The starting design is a 93-residue, four-helix minibinder against an RNA 2',3'-cyclic phosphodiesterase from unclassified Chloroflexota. Its third helix sets acidic side chains against target arginines, while its fourth lies along a target loop. Nothing here is measured: all structures and outcomes are computed predictions.

Target sequence: MRLFIAIPLPSDVAASAFAALPDLAGLRRVEPELMHLTLAFLGSTPDDRLDAVIAAVRSAADGHAAFDIELDHAGRFPKSGPPRVAWLGMSAGADDASALATAVRDALVARSIAFDEKPFRAHVTLGRVREKATTKEARAIATALDAVRMSPLRFTADAVHVIESHVSSKGPRYTSRAAVPLSVGGKRVGGSPGDDHRARDDRRSVPRPPRA

Starting binder sequence: QLKKYSQEEVQEAIYDFLDEGREDGNEEVYDFLRKVIKAQFDLNRKFLDENDISFDKFTDAFLDYVDEGGPTANSFEYFLRLFKEDVEERRRQ

In silico complex, binder last:
Amino acid sequence: MRLFIAIPLPSDVAASAFAALPDLAGLRRVEPELMHLTLAFLGSTPDDRLDAVIAAVRSAADGHAAFDIELDHAGRFPKSGPPRVAWLGMSAGADDASALATAVRDALVARSIAFDEKPFRAHVTLGRVREKATTKEARAIATALDAVRMSPLRFTADAVHVIESHVSSKGPRYTSRAAVPLSVGGKRVGGSPGDDHRARDDRRSVPRPPRA
Amino acid sequence: QLKKYSQEEVQEAIYDFLDEGREDGNEEVYDFLRKVIKAQFDLNRKFLDENDISFDKFTDAFLDYVDEGGPTANSFEYFLRLFKEDVEERRRQ
């Protein structure tokens, strides 16, 4: 099965996030019901490891309280050259999301579960630029993202989901395999969340596939 | 037909995209992955044409697959199997 660990957007917040950009030629938009904040990408995972993945998420969630997110600006990847991904970022909740992502990743490591170790960057994907997008279309997408003006979109992150992604010719389909609640009314554990995220020393602990 | 890229070269293109292309904007890495996708599309053209799967649909589905994968999960052969299974299932409906 193909798995990732995420916080889905509430339907009203997802609808407002979708409305942040118009339809743009060459931009393939994420449907509101698919919008999420990804904490870890696992990819292909043996079916008999699902319970271990859920246990890792429970272990991480136990030490973390529910927290507020404010989606308050648009951006793109990469930051220079032709855009490939359009996203919404957050100021409020970014450190809490980063601390939770670290806890999830550490719990996966403790259980020898592979995941994409690229540094966590708190964002919600709005759309992806098509391969056939022209230079003019890509520039129009970048201009539209720079012009985004939005009131903050607020929601509470109160559960972490283990999500199965299904390959589809009509775009991805998601099934939540578990929804693990965050703690209610607890204190935040440890120091400032996200400080270790800026260190960027934890990349590439999983070996690359062999070349031959 | 002749394969343009070895299985190792296909896997390297995927790995380099995840490492340098997806978020960091290395255009040479991205351009190489695009060439690999085109070559793989052409190798599967009979099936894809018979089911009205355009290069754009194929590319979009593959990039969604790669963007949602971990470092060990991005086999093109595994994508092809899953994609073909989905296409066949939808045709029966």

## Design 1: Ala73Gln, Asp86Asn

The binder's loop residue Ala73 rests on target Gly43 and Ser44, and Asp86 in helix 4 hydrogen-bonds to the backbone and side chain of target Ser169. Introduced into the starting design, these mutations produce a large predicted loss in binding. The binder shifts, Gln73 finds no steady partner, and Asn86 loses the bond to the serine side chain. Either loss could matter, and the start remains the working design.

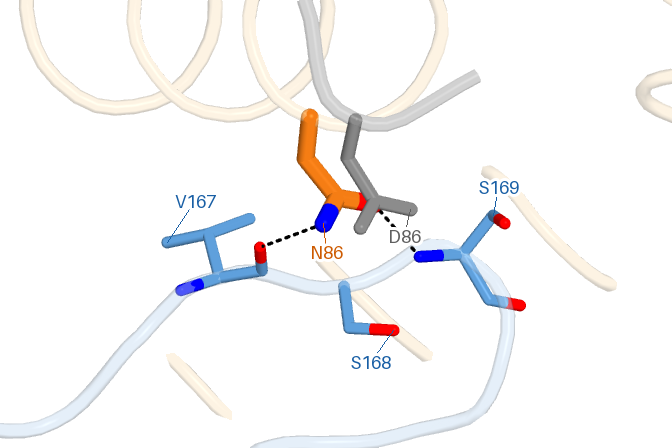
Asp86Asn beside target Val167, Ser168 and Ser169, with the old side chain gray, the new one orange and target residues blue. The close-ups each come from a single predicted structure, whose polar contacts are dashed; the text goes by what most predictions agree on, which may be fewer bonds.

## Design 2: Asp64Glu, Glu68Trp

In helix 3, Asp64 forms salt bridges with target Arg28 and Arg128, and Glu68 hydrogen-bonds to target Ser165 and Tyr174. The change seems to hurt predicted binding badly and is dropped. The model cannot place the binder reliably. Glutamate preserves the charge at 64, so its extra length, or the replacement of Glu68, may be responsible.

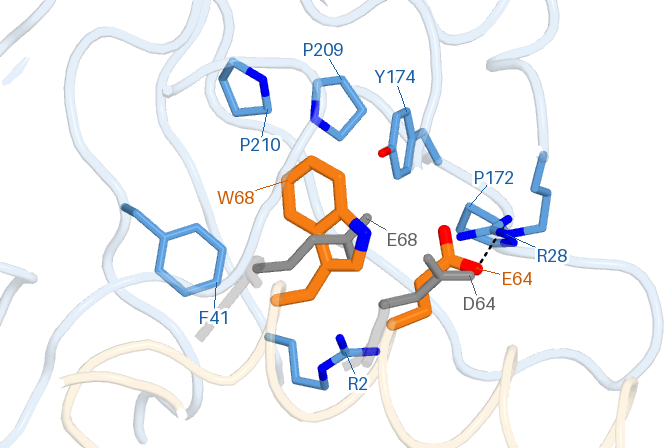
Glu68Trp and Asp64Glu near target Arg2, Arg28, Phe41 and Tyr174.

## Design 3: Glu8Asp, Tyr65Asp

Glu8 in helix 1 has no steady target contact, while Tyr65 in helix 3 lies against target Arg2 and bonds to it through the backbone. After these mutations, predicted affinity is about level with the working design, which stays unchanged. Asp8 remains unengaged, and Asp65 forms a salt bridge with Arg2, perhaps offsetting the lost tyrosine contacts.

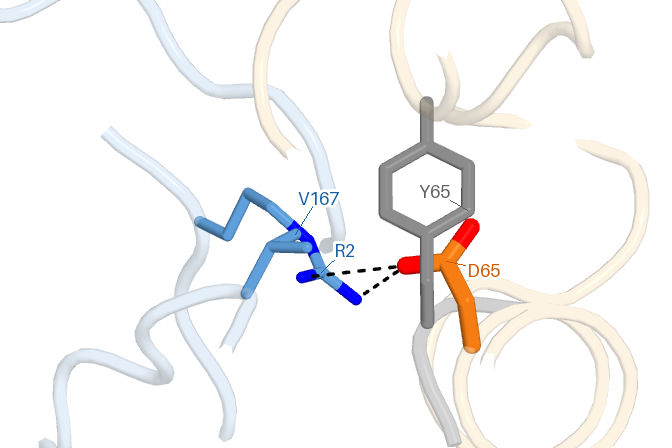
Tyr65Asp with target Arg2 and Val167.

## Design 4: Leu18Asp, Leu48Phe

Leu18 in helix 1 only grazes target Lys118, and Leu48 in helix 2 has no lasting target contact. Per the model, binding moves upward, and both mutations are kept. Asp18 forms a salt bridge with Lys118, while Phe48 stays off the interface. Charge pairing is the likelier explanation, though neither mutation is tested alone.

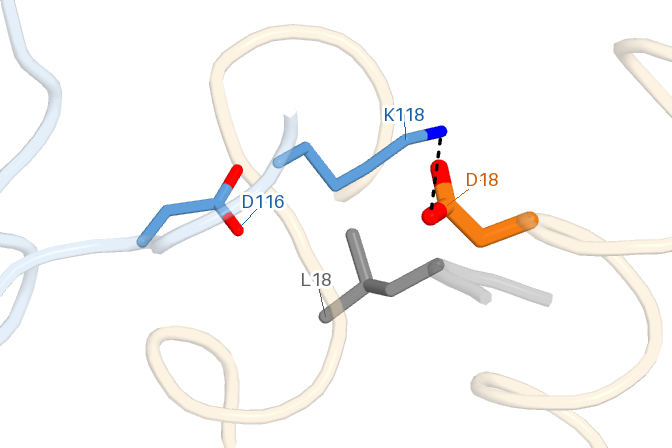
Leu18Asp with target Asp116 and Lys118.

## Design 5: Thr59His, Asp86Ile

Thr59 in helix 3 touches target Glu131, and Asp86 holds target Ser169. Introduced into the working design, the pair produces a steep loss in computed binding and is discarded. No dependable pose emerges. Isoleucine's side chain cannot form hydrogen bonds, which may contribute.

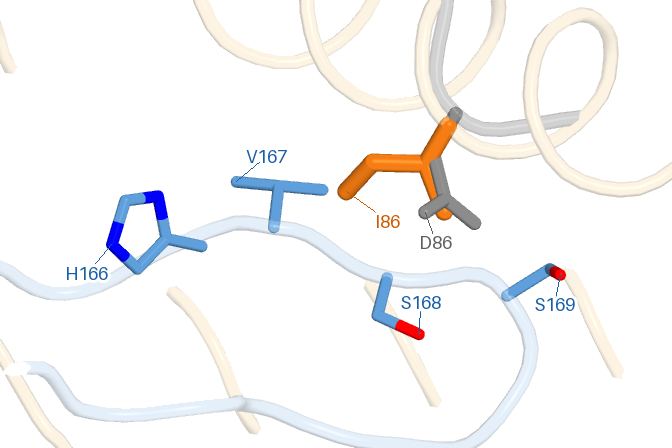
Asp86Ile, laid onto the earlier design's pose, beside target His166 through Ser169.

## Design 6: Ala61Val

Ala61 in helix 3 makes no steady contact with the target. The change seems to help predicted binding and joins the working design. Val61 reaches target Ser169, suggesting that a slightly larger nonpolar side chain fills spare room beside this loop.

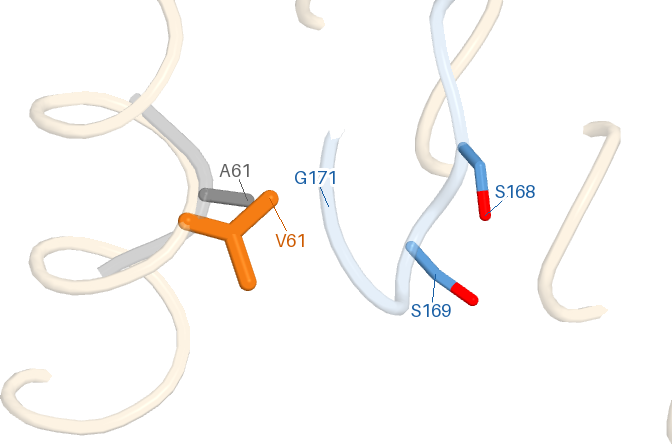
Ala61Val with target Ser168, Ser169 and Gly171.

## Design 7: Glu23Phe, Leu63Met, Glu68His

The binder's loop residue Glu23 pairs with target Arg121, Leu63 in helix 3 touches target Glu131, and Glu68 engages target Arg2, Ser165 and Tyr174. After these mutations, expected affinity falls far below that of the working design. The binder shifts, Phe23 disengages, and Met63 merely brushes target Arg28. His68 lies against target Phe4 and Phe41 without the former salt bridge. Removing the acids probably contributes.

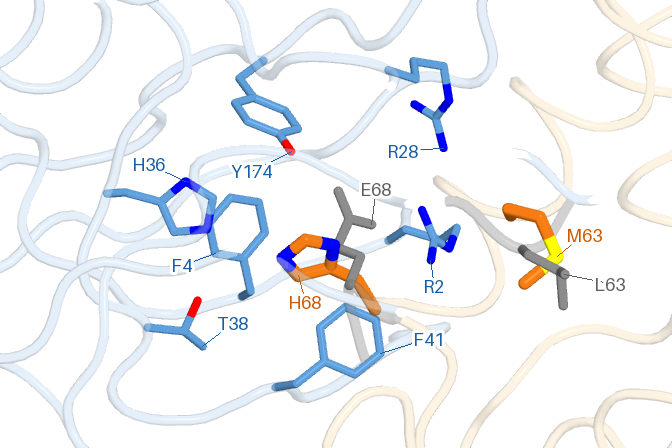
Glu68His and Leu63Met with target Arg2, Phe4, Arg28, Phe41 and Tyr174.

## Design 8: Asp60Glu

Asp60 in helix 3 nestles against target Arg28 and Arg130 and hydrogen-bonds to the backbone of target Glu131. Per the model, binding moves downward, so aspartate stays. Glu60 gains salt bridges to those arginines but loses the backbone bond, and binder Val61 leaves target Ser169. Fit apparently matters more here than added charge pairing.

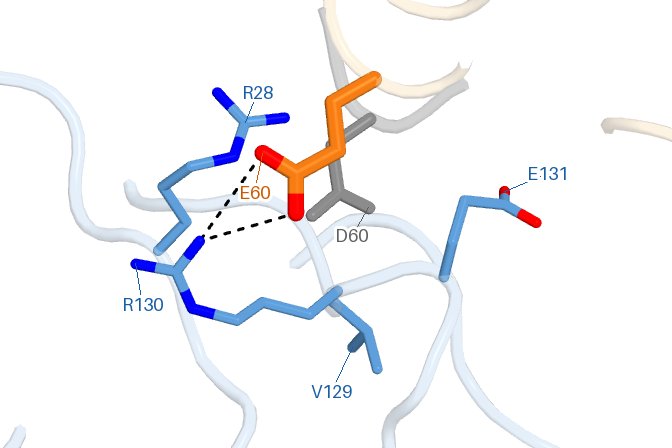
Asp60Glu with target Arg28, Val129, Arg130 and Glu131.

## Design 9: Asp64His, Leu82Tyr, Arg90Tyr

Asp64 bridges target Arg28 and Arg128. In helix 4, Leu82 touches target Val167, and Arg90 hydrogen-bonds to target Ser168. Introduced together, the mutations produce a large predicted loss in binding and are set aside. The pose moves, and His64 hydrogen-bonds to Arg128 without salt bridges. Both tyrosines touch the target loop, but Tyr90 lacks the Ser168 bond. Weaker polar pairing is a plausible cause.

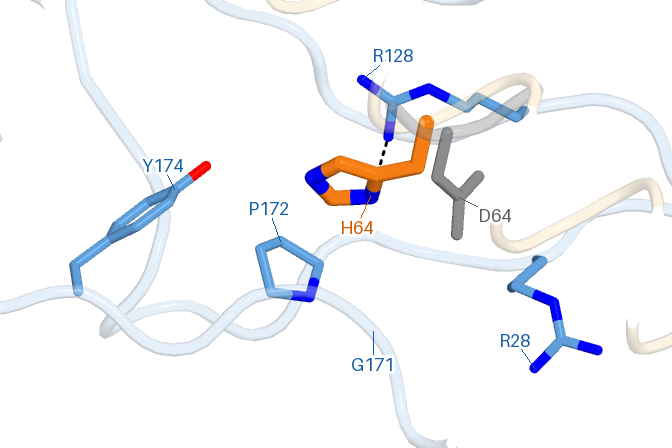
Asp64His with target Arg28, Arg128 and Pro172.

## Design 10: Glu23Arg, Leu63Val, Phe79Arg

Glu23 pairs with target Arg121, Leu63 meets target Glu131, and Phe79 in helix 4 covers target Val167. The change seems to hurt modelled binding severely and is dropped. The binder's placement is uncertain, but positive charges may be unwelcome beside an arginine and a nonpolar valine.

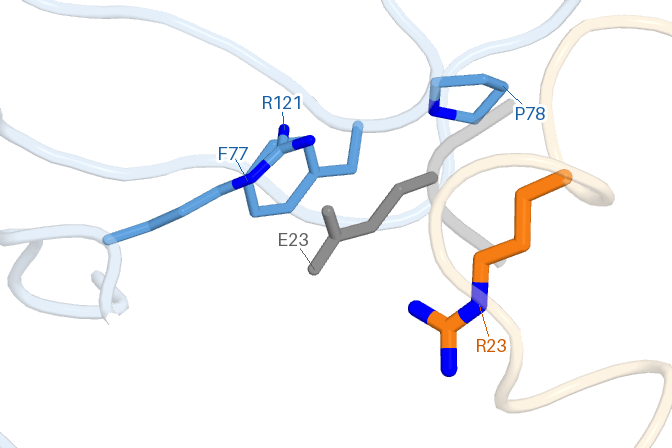
Glu23Arg, laid onto the earlier design's pose, near target Phe77, Pro78 and Arg121.

## Design 11: Thr59Tyr, Asp64Pro, Arg90Trp

Thr59 touches target Glu131, Asp64 pairs with target Arg28 and Arg128, and Arg90 bonds to target Ser168. After these mutations, predicted affinity is far lower than the working design's. The binder shifts, and the new side chains touch the target without those polar bonds. Proline may also distort helix 3.

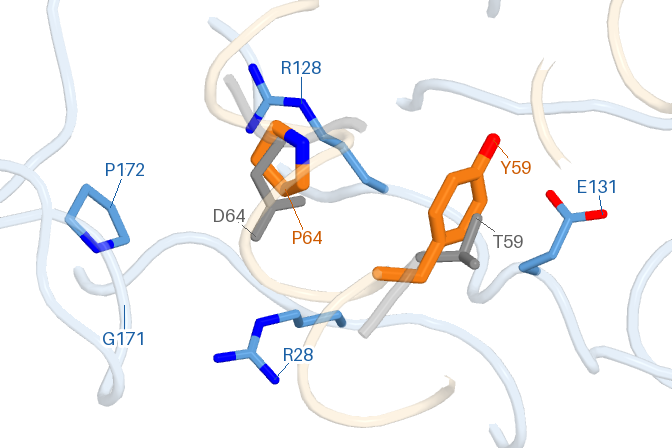
Asp64Pro and Thr59Tyr with target Arg28, Arg128 and Glu131.

## Design 12: Phe17Tyr, Val66Ile, Gly70Gln

Phe17 in helix 1 skims target Arg84, Val66 in helix 3 has no steady target partner, and loop residue Gly70 brushes target Phe41. Per the model, binding moves upward, and all three mutations are carried forward. Tyr17 and Ile66 make no lasting target contact, while Gln70 rests on target Asp116 and bonds to it through the binder backbone. That may explain the gain, although its contribution is not isolated.

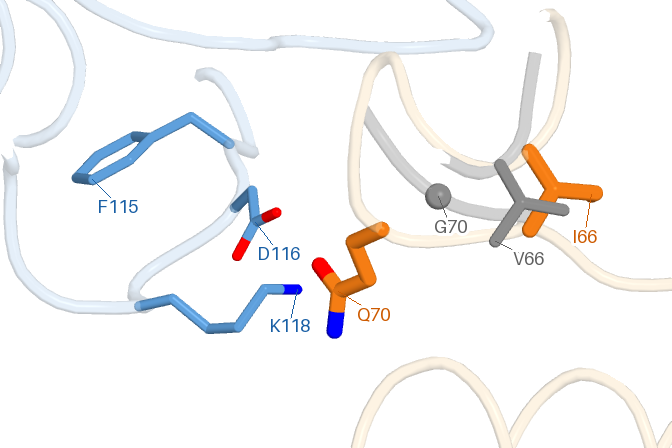
Gly70Gln and Val66Ile with target Phe115, Asp116 and Lys118.

## Design 13: Asp18Glu, Asp64Ala, Glu68Val

Asp18 pairs with target Lys118, Asp64 with target Arg28 and Arg128, and Glu68 with target Arg2. Introduced into the working design, the mutations produce a large computed loss in binding and are discarded. Ala64 and Val68 offer only packing, and Glu18 has a backbone bond to Lys118 in place of charge pairing. The missing salt bridges are a likely cause.

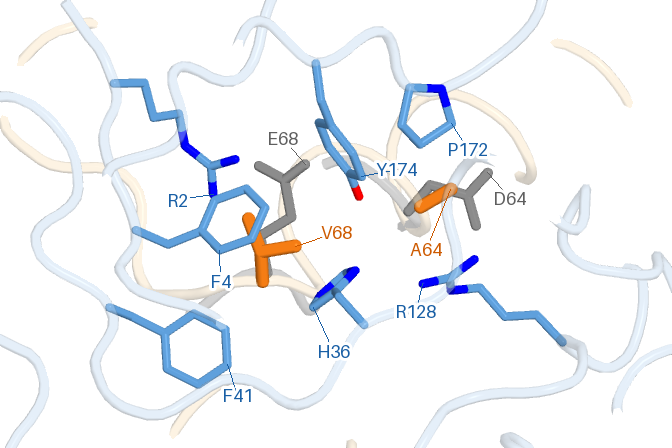
Glu68Val and Asp64Ala with target Arg2, Phe41, Arg128 and Tyr174.

## Design 14: Arg34Pro

Arg34 in helix 2 forms a salt bridge with target Glu131. The change seems to hurt predicted binding greatly, so arginine stays. Pro34 still touches Glu131, but the binder shifts and its Glu23 parts from target Arg121. Proline probably disturbs the helix as well as removing the charge.

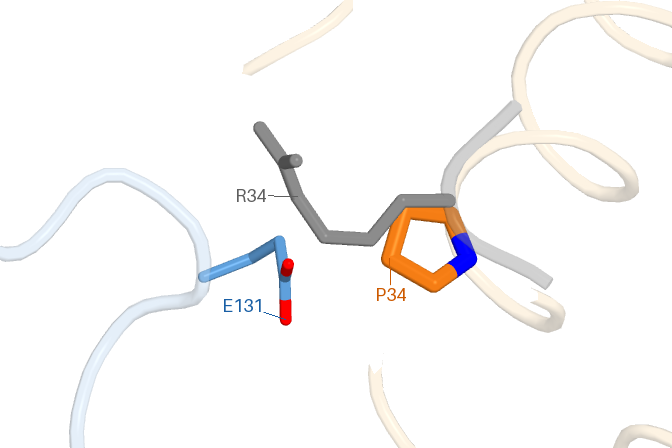
Arg34Pro with target Glu131.

## Design 15: Gly69Asn, Asp86Thr

Gly69, in the loop after helix 3, lightly touches target Phe41 and Asp116, while Asp86 bonds to target Ser169. After these mutations, expected affinity is far below the working design's. Without a reliable pose, contacts cannot explain why. Threonine may mimic aspartate poorly, or the turn may need glycine's flexibility.

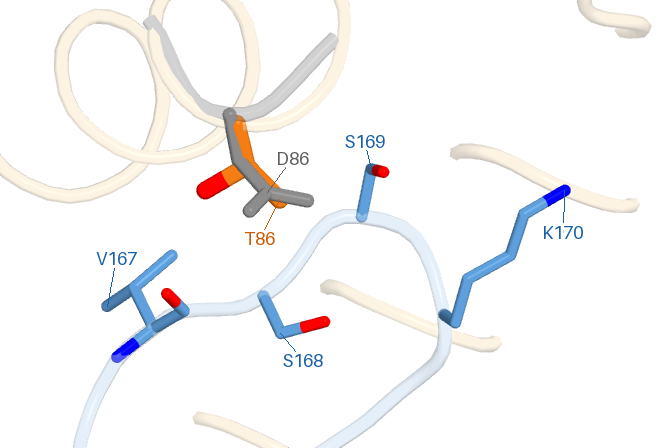
Asp86Thr, laid onto the earlier design's pose, beside target Val167 through Lys170.

## Design 16: Glu23Ala, Gly69Tyr, Asp86Gly

Glu23 pairs with target Arg121, Gly69 grazes target Phe41 and Asp116, and Asp86 holds target Ser169. Per the model, binding moves sharply downward, and the working design stands. The binder has no trustworthy placement. Lost acidic contacts and crowding at position 69 are both possible causes.

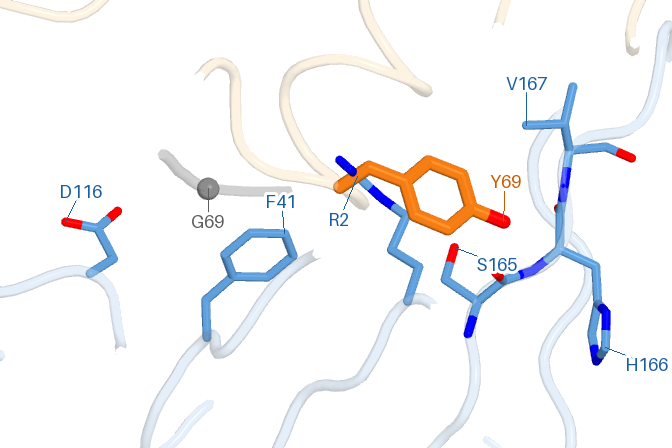
Gly69Tyr, laid onto the earlier design's pose, near target Arg2, Phe41 and Asp116.

## What the predictions favor

The best overall is design 12, predicted to bind far better than the start. It carries Phe17Tyr, Leu18Asp, Leu48Phe, Ala61Val, Val66Ile and Gly70Gln.

Final binder sequence: QLKKYSQEEVQEAIYDYDDEGREDGNEEVYDFLRKVIKAQFDLNRKFFDENDISFDKFTDVFLDYIDEGQPTANSFEYFLRLFKEDVEERRRQ

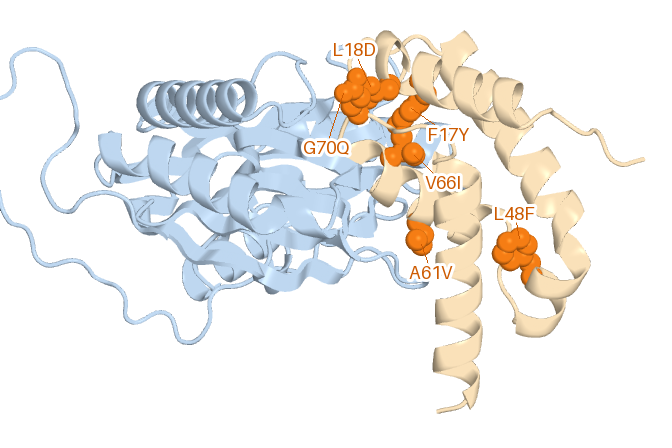
The final complex, with the target pale blue, the binder pale orange and side chains that differ from the start as orange spheres.

The predictions favor binder acids facing the target's basic residues: Asp18 at Lys118, Glu23 at Arg121, Asp64 at Arg28 and Arg128, and Glu68 at Arg2, where it also bonds to target Ser165 and Tyr174. Binder Arg34 supplies the opposite pairing with target Glu131. Length counts too, since position 60 prefers aspartate to glutamate.

Along the target loop from Val167 to Gly171, the favored binder offers nonpolar Val61, Phe79, Leu82 and Phe83, with hydrogen bonds from Asp86 and Arg90. Elsewhere, its Gln70 meets target Asp116. Among the retained mutations, only Ala61Val has a predicted benefit shown on its own.

The predictions argue against proline in the contacting helices, larger residues at Gly69, and replacing Glu23, Asp64, Glu68 or Asp86. Apart from Arg34Pro, those warnings come from combined mutations, so each position's share remains uncertain.